Our target is a bacterial glutaredoxin, with this sequence: MAKVEIYTWQYCPFCIRAKALLDLKKIDYDEYPIDGNQAEREKMSIRAKGKTTVPQIFINNQSVGGCDELYALEESNQLDNLINQNK

We start from a 65-residue minibinder: MTPEQRELLWKAIESQVEQIRQDPHPPTTEERIVEMHREFAASQGVTLPAYMERELRRLLRAARQ

The two are predicted to dock like this:
Amino acid sequence: MAKVEIYTWQYCPFCIRAKALLDLKKIDYDEYPIDGNQAEREKMSIRAKGKTTVPQIFINNQSVGGCDELYALEESNQLDNLINQNK
Amino acid sequence: MTPEQRELLWKAIESQVEQIRQDPHPPTTEERIVEMHREFAASQGVTLPAYMERELRRLLRAARQ
């Protein structure tokens, strides 16, 4: 089973849309709501290779990017491969 | 539009503007942000009102200065 993590702000439309895809596909994920938490935002940015916006999504500790990147993986039929990939 | 739907759209706008104020991000264009808020409204069963779109654009521009 893949480890899926998403960093979010409450009421961020990109975050809400990304979670909607994960929910639709029945993918379990850990959500890290980091509103107003600069230290957590810095931790996210280090993992995301300098990206500072939310959402940031990680699958098996690999940076996927944000909402648009997640949807692109689904539209190209790659998301299930990442979710089912053994590390 | 119900009052709950209208409040949700405003909360989303406020969240987006605050993110830009704290750390403006050059890859995300104003037009992409506006498109996302239109899509978000549609996902809630409503159309983003023109006055909210105008205010979103105004606030984003002010936040980047």
């Amino acid at each position: 089973m893949a480890k899926v993590e998403i960093y979010t702000w409450q009421y961020c439309p990109f975050c809400i849309r990304a979670k909607a895809l994960l929910d639709l596909k029945k993918i379990d994920y850990d959500e890290y709501p980091i509103d107003g938490n600069q230290a957590e935002r810095e931790k996210m940015s280090i993992r995301a290779k300098g990206k500072t916006t939310v959402p940031q999504i990680f699958i098996n500790n690999q940076s996927v990017g944000g909402c648009d990147e997640l949807y692109a993986l689904e539209e190209s039929n790659q998301l299930d491969n990442l979710i089912n990939q053994n590390k | 539009m119900t009052p709950e739907q209208r409040e949700l759209l405003w909360k989303a706008i406020e969240s987006q503007v605050e993110q830009i104020r704290q750390d403006p991000h050059p890859p995300t264009t104003e037009e992409r942000i506006v498109e996302m808020h239109r899509e978000f409204a549609a996902s809630q069963g409503v159309t983003l009102p023109a006055y909210m779109e105008r205010e979103l654009r105004r606030l984003l521009r002010a936040a980047r200065q």

Let's look at the site. The target's loops present two aromatic side chains, W9 and Y11, along with T52, T53 and V54. Its helices supply a nonpolar patch of P13, F14 and I16, and the charged residues R17, R41 and D68. The binder's first helix runs along Y11 and W9, the following loop reaches T52, and its second helix covers the nonpolar patch.

Every structure here is predicted, and every verdict on binding is computed from those structures rather than measured. Each mutant is made from the best design so far, which we'll call the parent sequence, and compared with it.

## Mutant 1: K11R and M36Y

Incorporating K11R and M36Y is predicted to reduce affinity sharply. In the parent sequence, K11 lies against target Y11 and hydrogen bonds to it, while M36 covers target P13, F14 and R17. The mutant has no reliable bound structure, so we can't read its contacts or say which swap is responsible. We keep neither.

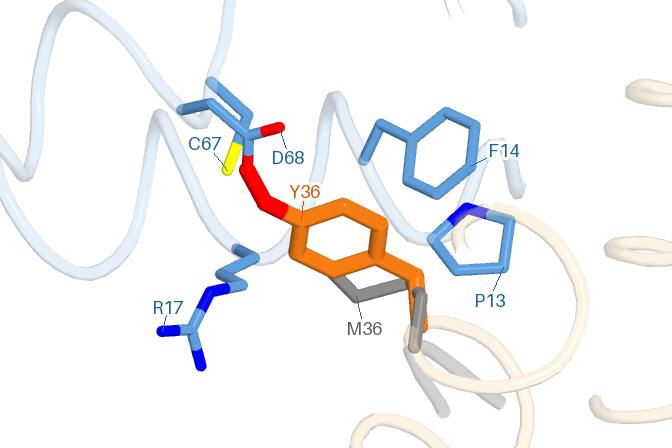
Binder swap M36Y, with the old side chain in gray, the new one in orange, and target P13, F14, R17, C67 and D68 in blue. Throughout, dashed lines are the polar contacts of just the one model drawn; the description keeps to bonds found in a majority of the models.

## Mutant 2: H25I

What H25I does to predicted binding is essentially nothing. Neither histidine nor isoleucine at this loop position keeps a steady hold on the target, which may be why the swap matters so little. New contacts elsewhere, to target R41 and T53, bring no clear benefit, and H25 stays.

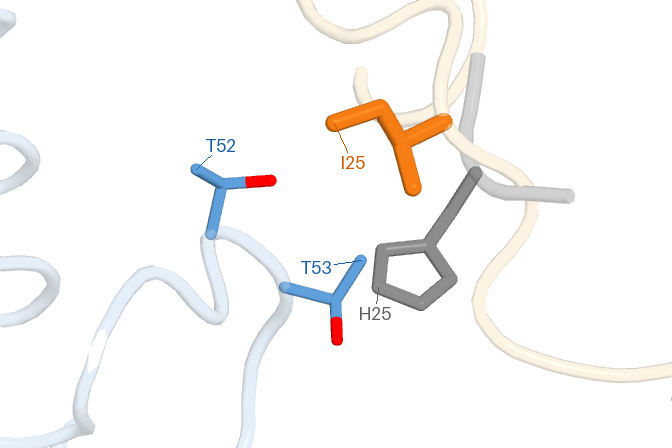
Binder swap H25I, with target T52 and T53.

## Mutant 3: P26N

Next is P26N, and predicted affinity is greatly improved. The loop proline has no lasting contact with the target, and the asparagine only grazes target T53. Binder Q19 even loses its contacts with target T53 and V54, so the contacts don't explain the gain. Proline restricts the backbone, and replacing it may let the loop settle more comfortably. This mutant becomes the parent sequence.

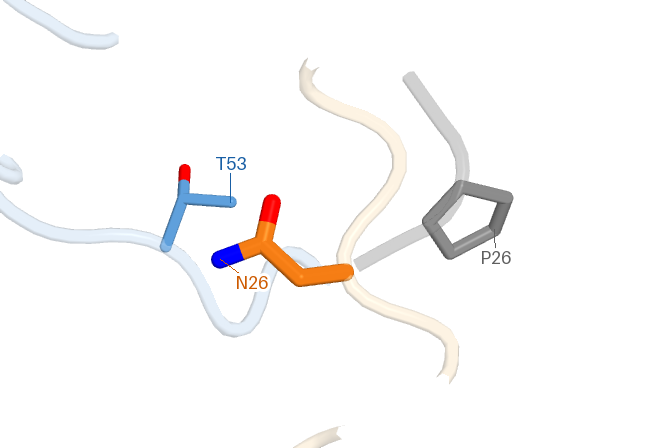
Binder swap P26N near target T53, with the old binder laid onto the new pose.

## Mutant 4: A12M and M36A

Set against the parent sequence, the mutant with A12M and M36A has superior modelled binding. On the first helix, A12 touches target P13, and the longer methionine reaches Y11 as well. On the second, alanine at 36 keeps target P13 and F14 but gives up R17. Binder K11 loses its hydrogen bond, and F40 comes off target P13.

Adding bulk on one helix and trimming the other may seat the pair better around P13, though we can't divide the credit. Both swaps carry forward.

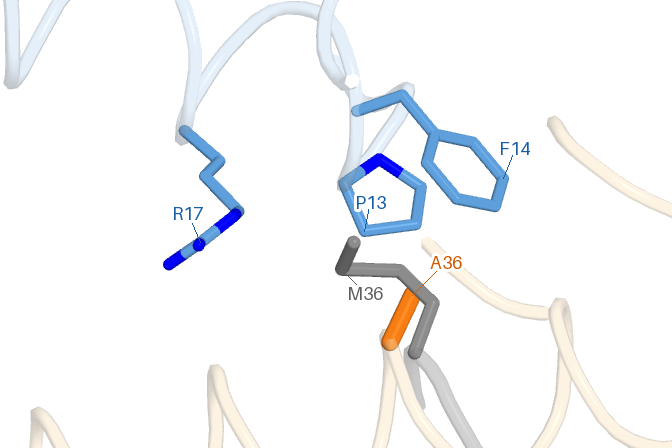
Binder swap M36A, with target P13, F14 and R17.

## Mutant 5: K11T and E39A

So here's the deal with K11T plus E39A: it's predicted to bind far worse. Threonine still rests on target Y11, but it is shorter than lysine and uncharged. Alanine at 39 removes a negative charge that just brushes target R17. Either loss could matter, and we discard both swaps.

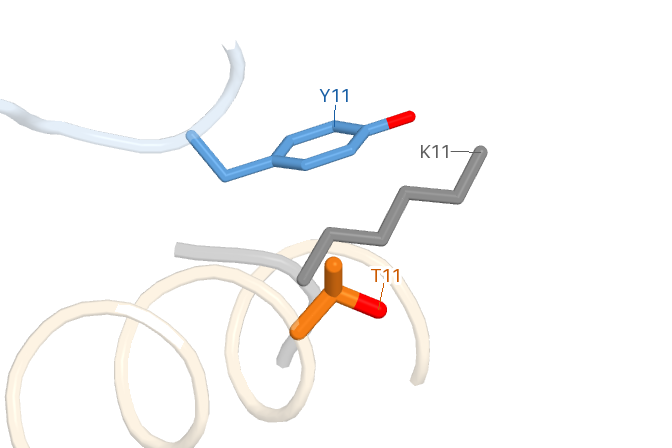
Binder swap K11T, with target Y11.

## Mutant 6: M12F

Incorporating M12F is expected to reduce affinity. Methionine contacts target Y11 and P13, and phenylalanine extends that to C12 and I16, with new hydrogen bonds appearing further along the binder's helix. Touching more of the target need not mean fitting it better: a rigid ring may adapt less well here than a flexible chain. We keep M12.

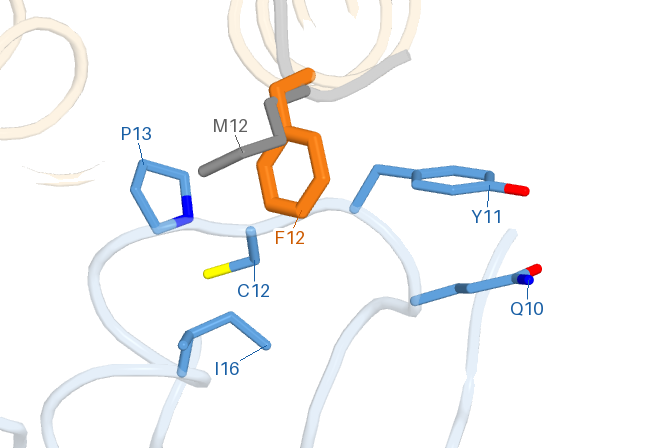
Binder swap M12F, with target Q10, Y11, C12, P13 and I16.

## Mutant 7: A36F

What A36F does to modelled binding is reduce it severely. Alanine sits on target P13 and F14, whereas the ring meets F14 and R17 and leaves P13. Further off, binder E18 loses target W9, and D23 loses its hydrogen bond to target T52. That suggests the extra bulk shifts the whole binder, and A36 stays.

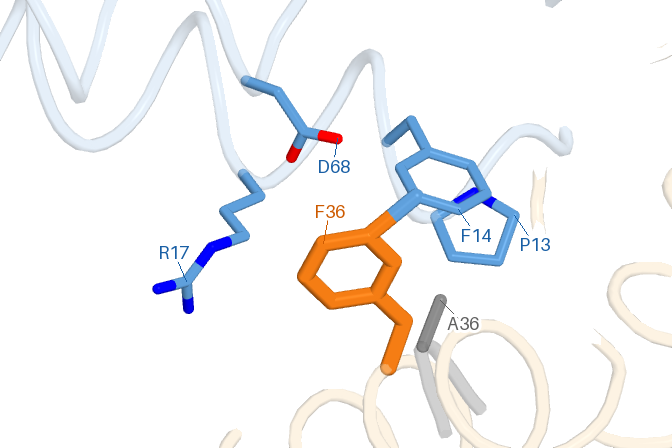
Binder swap A36F, with target P13, F14, R17 and D68.

## Mutant 8: Q19F

On to Q19F, where predicted affinity is much worse. Glutamine on the first helix leans on target W9, and phenylalanine also reaches R41, T53 and V54. Meanwhile, binder S15 loses target Y11, and P27 loses target T53. A large nonpolar ring may crowd this partly polar corner, so we retain Q19.

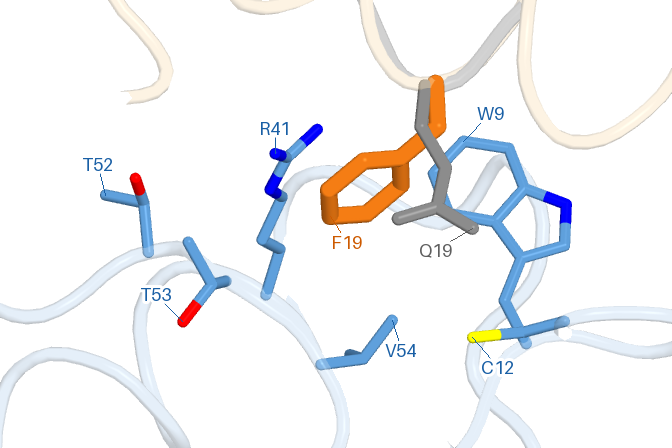
Binder swap Q19F, with target residues including W9, R41, T53 and V54.

## Mutant 9: E18D and D23I

Compared with the parent sequence, E18D with D23I is far inferior in computed binding. Shortening residue 18 by one carbon leaves it hardly reaching target W9. Isoleucine at 23 lies against target R41, T52 and T53, but its side chain cannot make aspartate's hydrogen bond to T52. Lost reach and lost polarity are both plausible causes, and neither swap is kept.

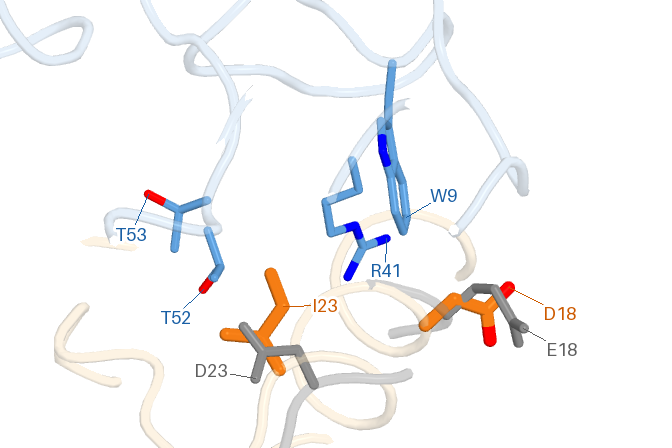
Binder swaps D23I and E18D, with target W9, R41, T52 and T53.

## Mutant 10: A36L

Here's the story with A36L: it's predicted to bind worse. Leucine keeps alanine's contacts with target P13 and F14 and adds R17, just as the original methionine does. The penalty is smaller than for phenylalanine, which fits a tight space where the second helix prefers to lie close to the target. Alanine stays.

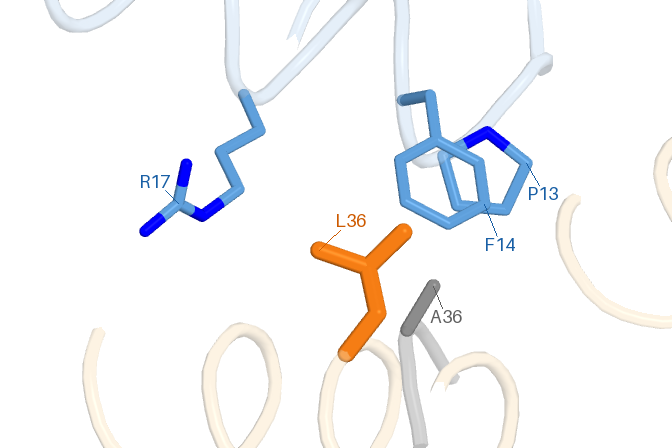
Binder swap A36L, with target P13, F14 and R17.

## Mutant 11: R32Y and E39D

Introducing R32Y and E39D lowers predicted affinity. Binder R32 lies on target F14 and forms a salt bridge with D68, although it sits near the like charge of target R17. Tyrosine keeps F14 and hydrogen bonds to D68, while aspartate at 39 turns a faint contact with R17 into a salt bridge. Perhaps the new bridge can't repay the lost one, but the two effects are entangled. We drop both swaps.

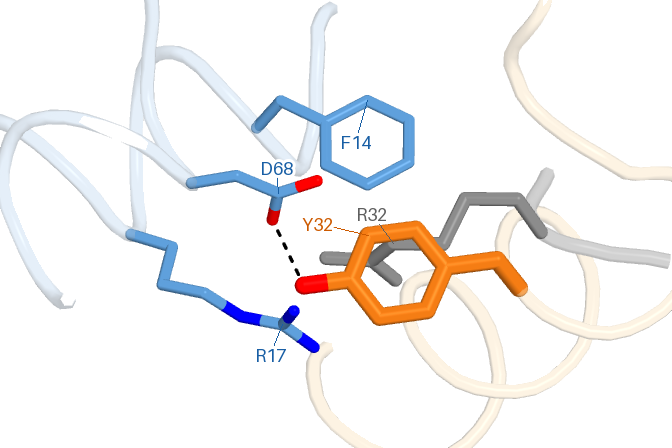
Binder swap R32Y, with target F14, R17 and D68.

## Mutant 12: R32S

What R32S does to predicted binding is reduce it. Serine scarcely reaches target F14 and makes no salt bridge with D68. With this position tested alone, we can infer that arginine's reach and charge together outweigh any repulsion from target R17. R32 remains.

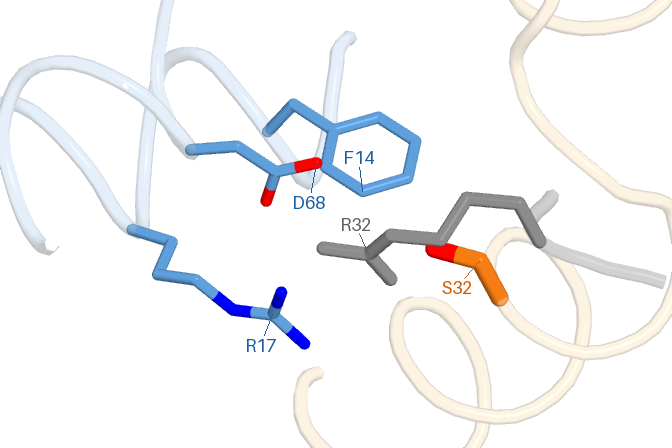
Binder swap R32S, with target F14, R17 and D68.

## Mutant 13: K11W and E18F

Now K11W with E18F: computed affinity falls steeply. In the parent sequence, K11 rests on target Y11 and E18 on target W9. Aromatic rings can pair well with one another, but this mutant can't be placed on the target with any certainty, leaving no contacts to explain the result. The parent sequence stands.

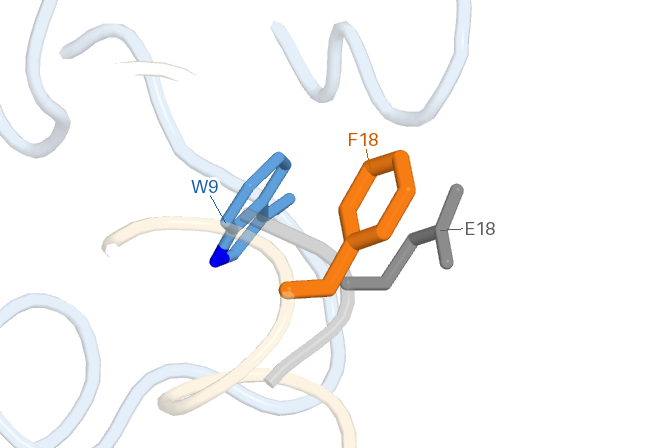
Binder swap E18F, with target W9.

## Mutant 14: M12V and H37M

We set M12V with H37M against the parent sequence, and its modelled binding is far inferior. Valine still touches target Y11 and P13, but methionine at 37 loses histidine's contact with P13, and binder A36 comes away from it too. The fit around that proline seems to loosen, through either swap or both. We keep neither.

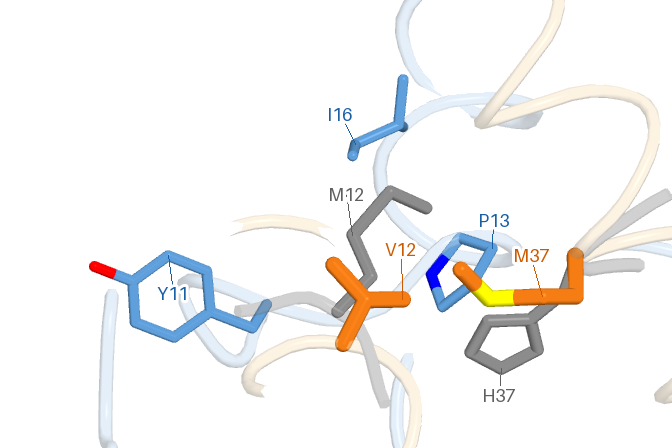
Binder swaps M12V and H37M, with target Y11, P13 and I16.

## Mutant 15: K11F

So here's the deal with K11F: it's expected to bind much worse. Both side chains lie against target Y11, and the mutant even gains hydrogen bonds elsewhere, so the contacts offer no clear explanation. This swap isolates position 11 and suggests that lysine's particular shape or charged tip matters. K11 stays.

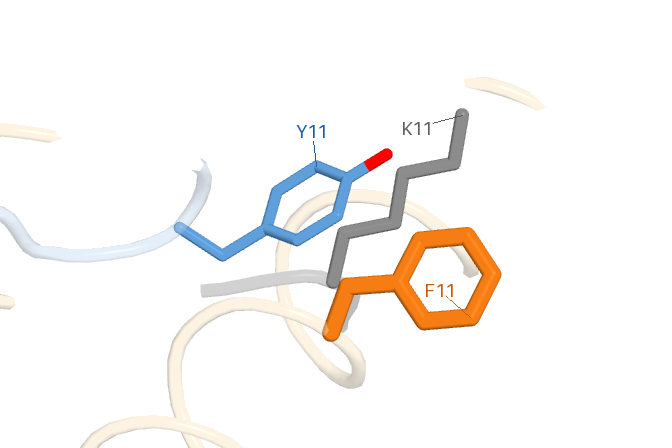
Binder swap K11F, with target Y11.

## Mutant 16: P27T

Incorporating P27T is predicted to leave affinity about the same. The loop proline rests on target T53, and threonine lets go of it, while binder D23 gains a salt bridge with target R41. Many of the poorer mutants also lose this P27 contact, so that loss alone probably doesn't account for them. With nothing gained overall, we keep P27.

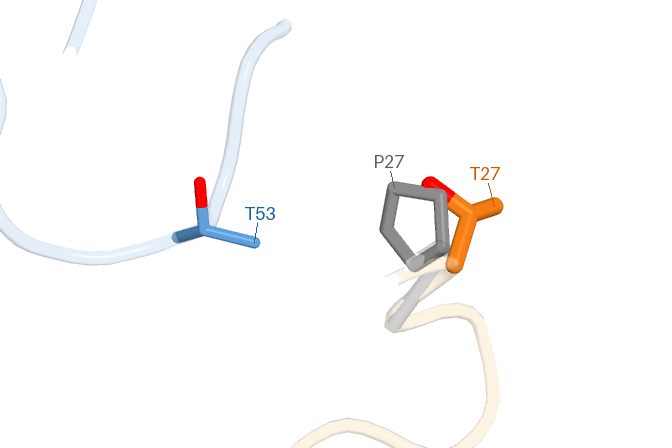
Binder swap P27T, with target T53.

## Mutant 17: K11N and Q22T

What K11N and Q22T do to computed binding is weaken it. Asparagine maintains contact with target Y11 but lacks lysine's length and charge. Threonine at 22 hydrogen bonds to target R41, giving up glutamine's packing against W9 and G36. Either shortening could be costly, and neither is carried forward.

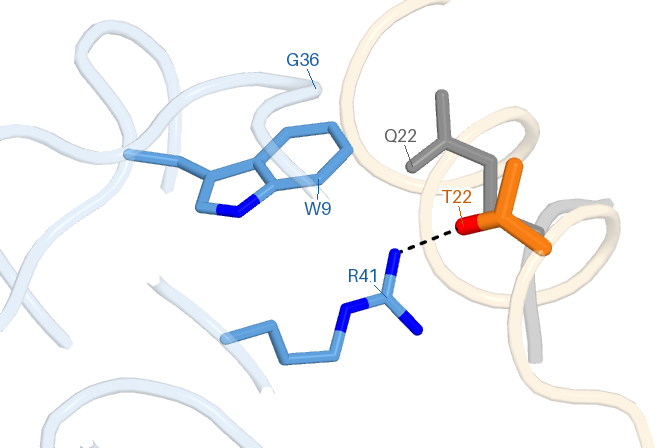
Binder swap Q22T, with target W9, G36 and R41.

## Mutant 18: H37F

We turn to H37F, and predicted affinity is improved. Both rings sit against target P13, but phenylalanine is less polar and plausibly a better partner for proline's hydrocarbon ring. Salt bridges also appear from binder D23 to target R41 and from binder E39 to target R17, and these may contribute. We keep this swap.

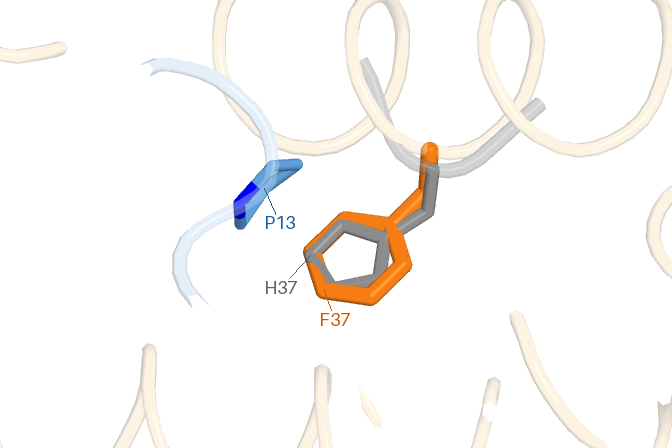
Binder swap H37F, with target P13.

## What this target wants

The best design overall is mutant 18, which carries A12M, P26N, M36A and H37F: MTPEQRELLWKMIESQVEQIRQDPHNPTTEERIVEAFREFAASQGVTLPAYMERELRRLLRAARQ

It is predicted to bind far better than the starting design, and its interface is modelled with confidence.

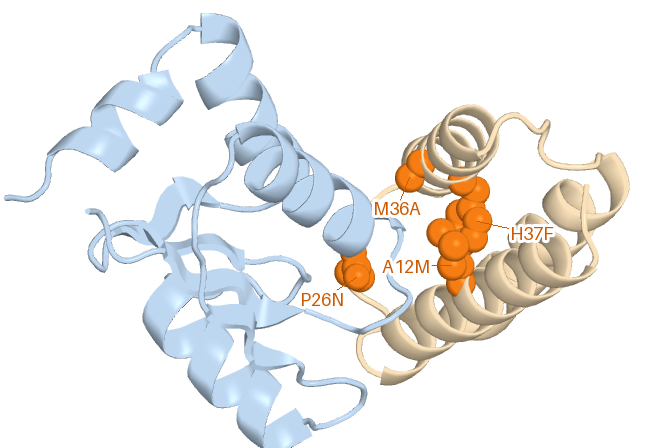
The whole final complex, with the target in pale blue, the binder in pale orange, and side chains that differ from the start as orange spheres.

The predictions favor a close, nonpolar fit around target P13, F14 and I16. On the binder, that means a flexible methionine at 12, a small alanine at 36 and phenylalanine at 37, supported by I33 and F40. Extra bulk at 36 and a phenylalanine at 12 are both disfavored.

Along target Y11 and W9, they favor keeping the binder's long polar side chains: K11, E18, Q19 and Q22. The evidence is clearest for K11 and Q19, since the other two change only in paired swaps. They also favor complementary charges, with binder R32 facing target D68, D23 facing R41, and E39 facing R17, though only R32 is tested alone.

In the binder's loop, asparagine is strongly preferred to proline at 26, while 25 and 27 tolerate the swaps tried. Above all, the predictions argue against adding large hydrophobic side chains just to touch more of the target, especially where they replace a polar contact or crowd a close fit.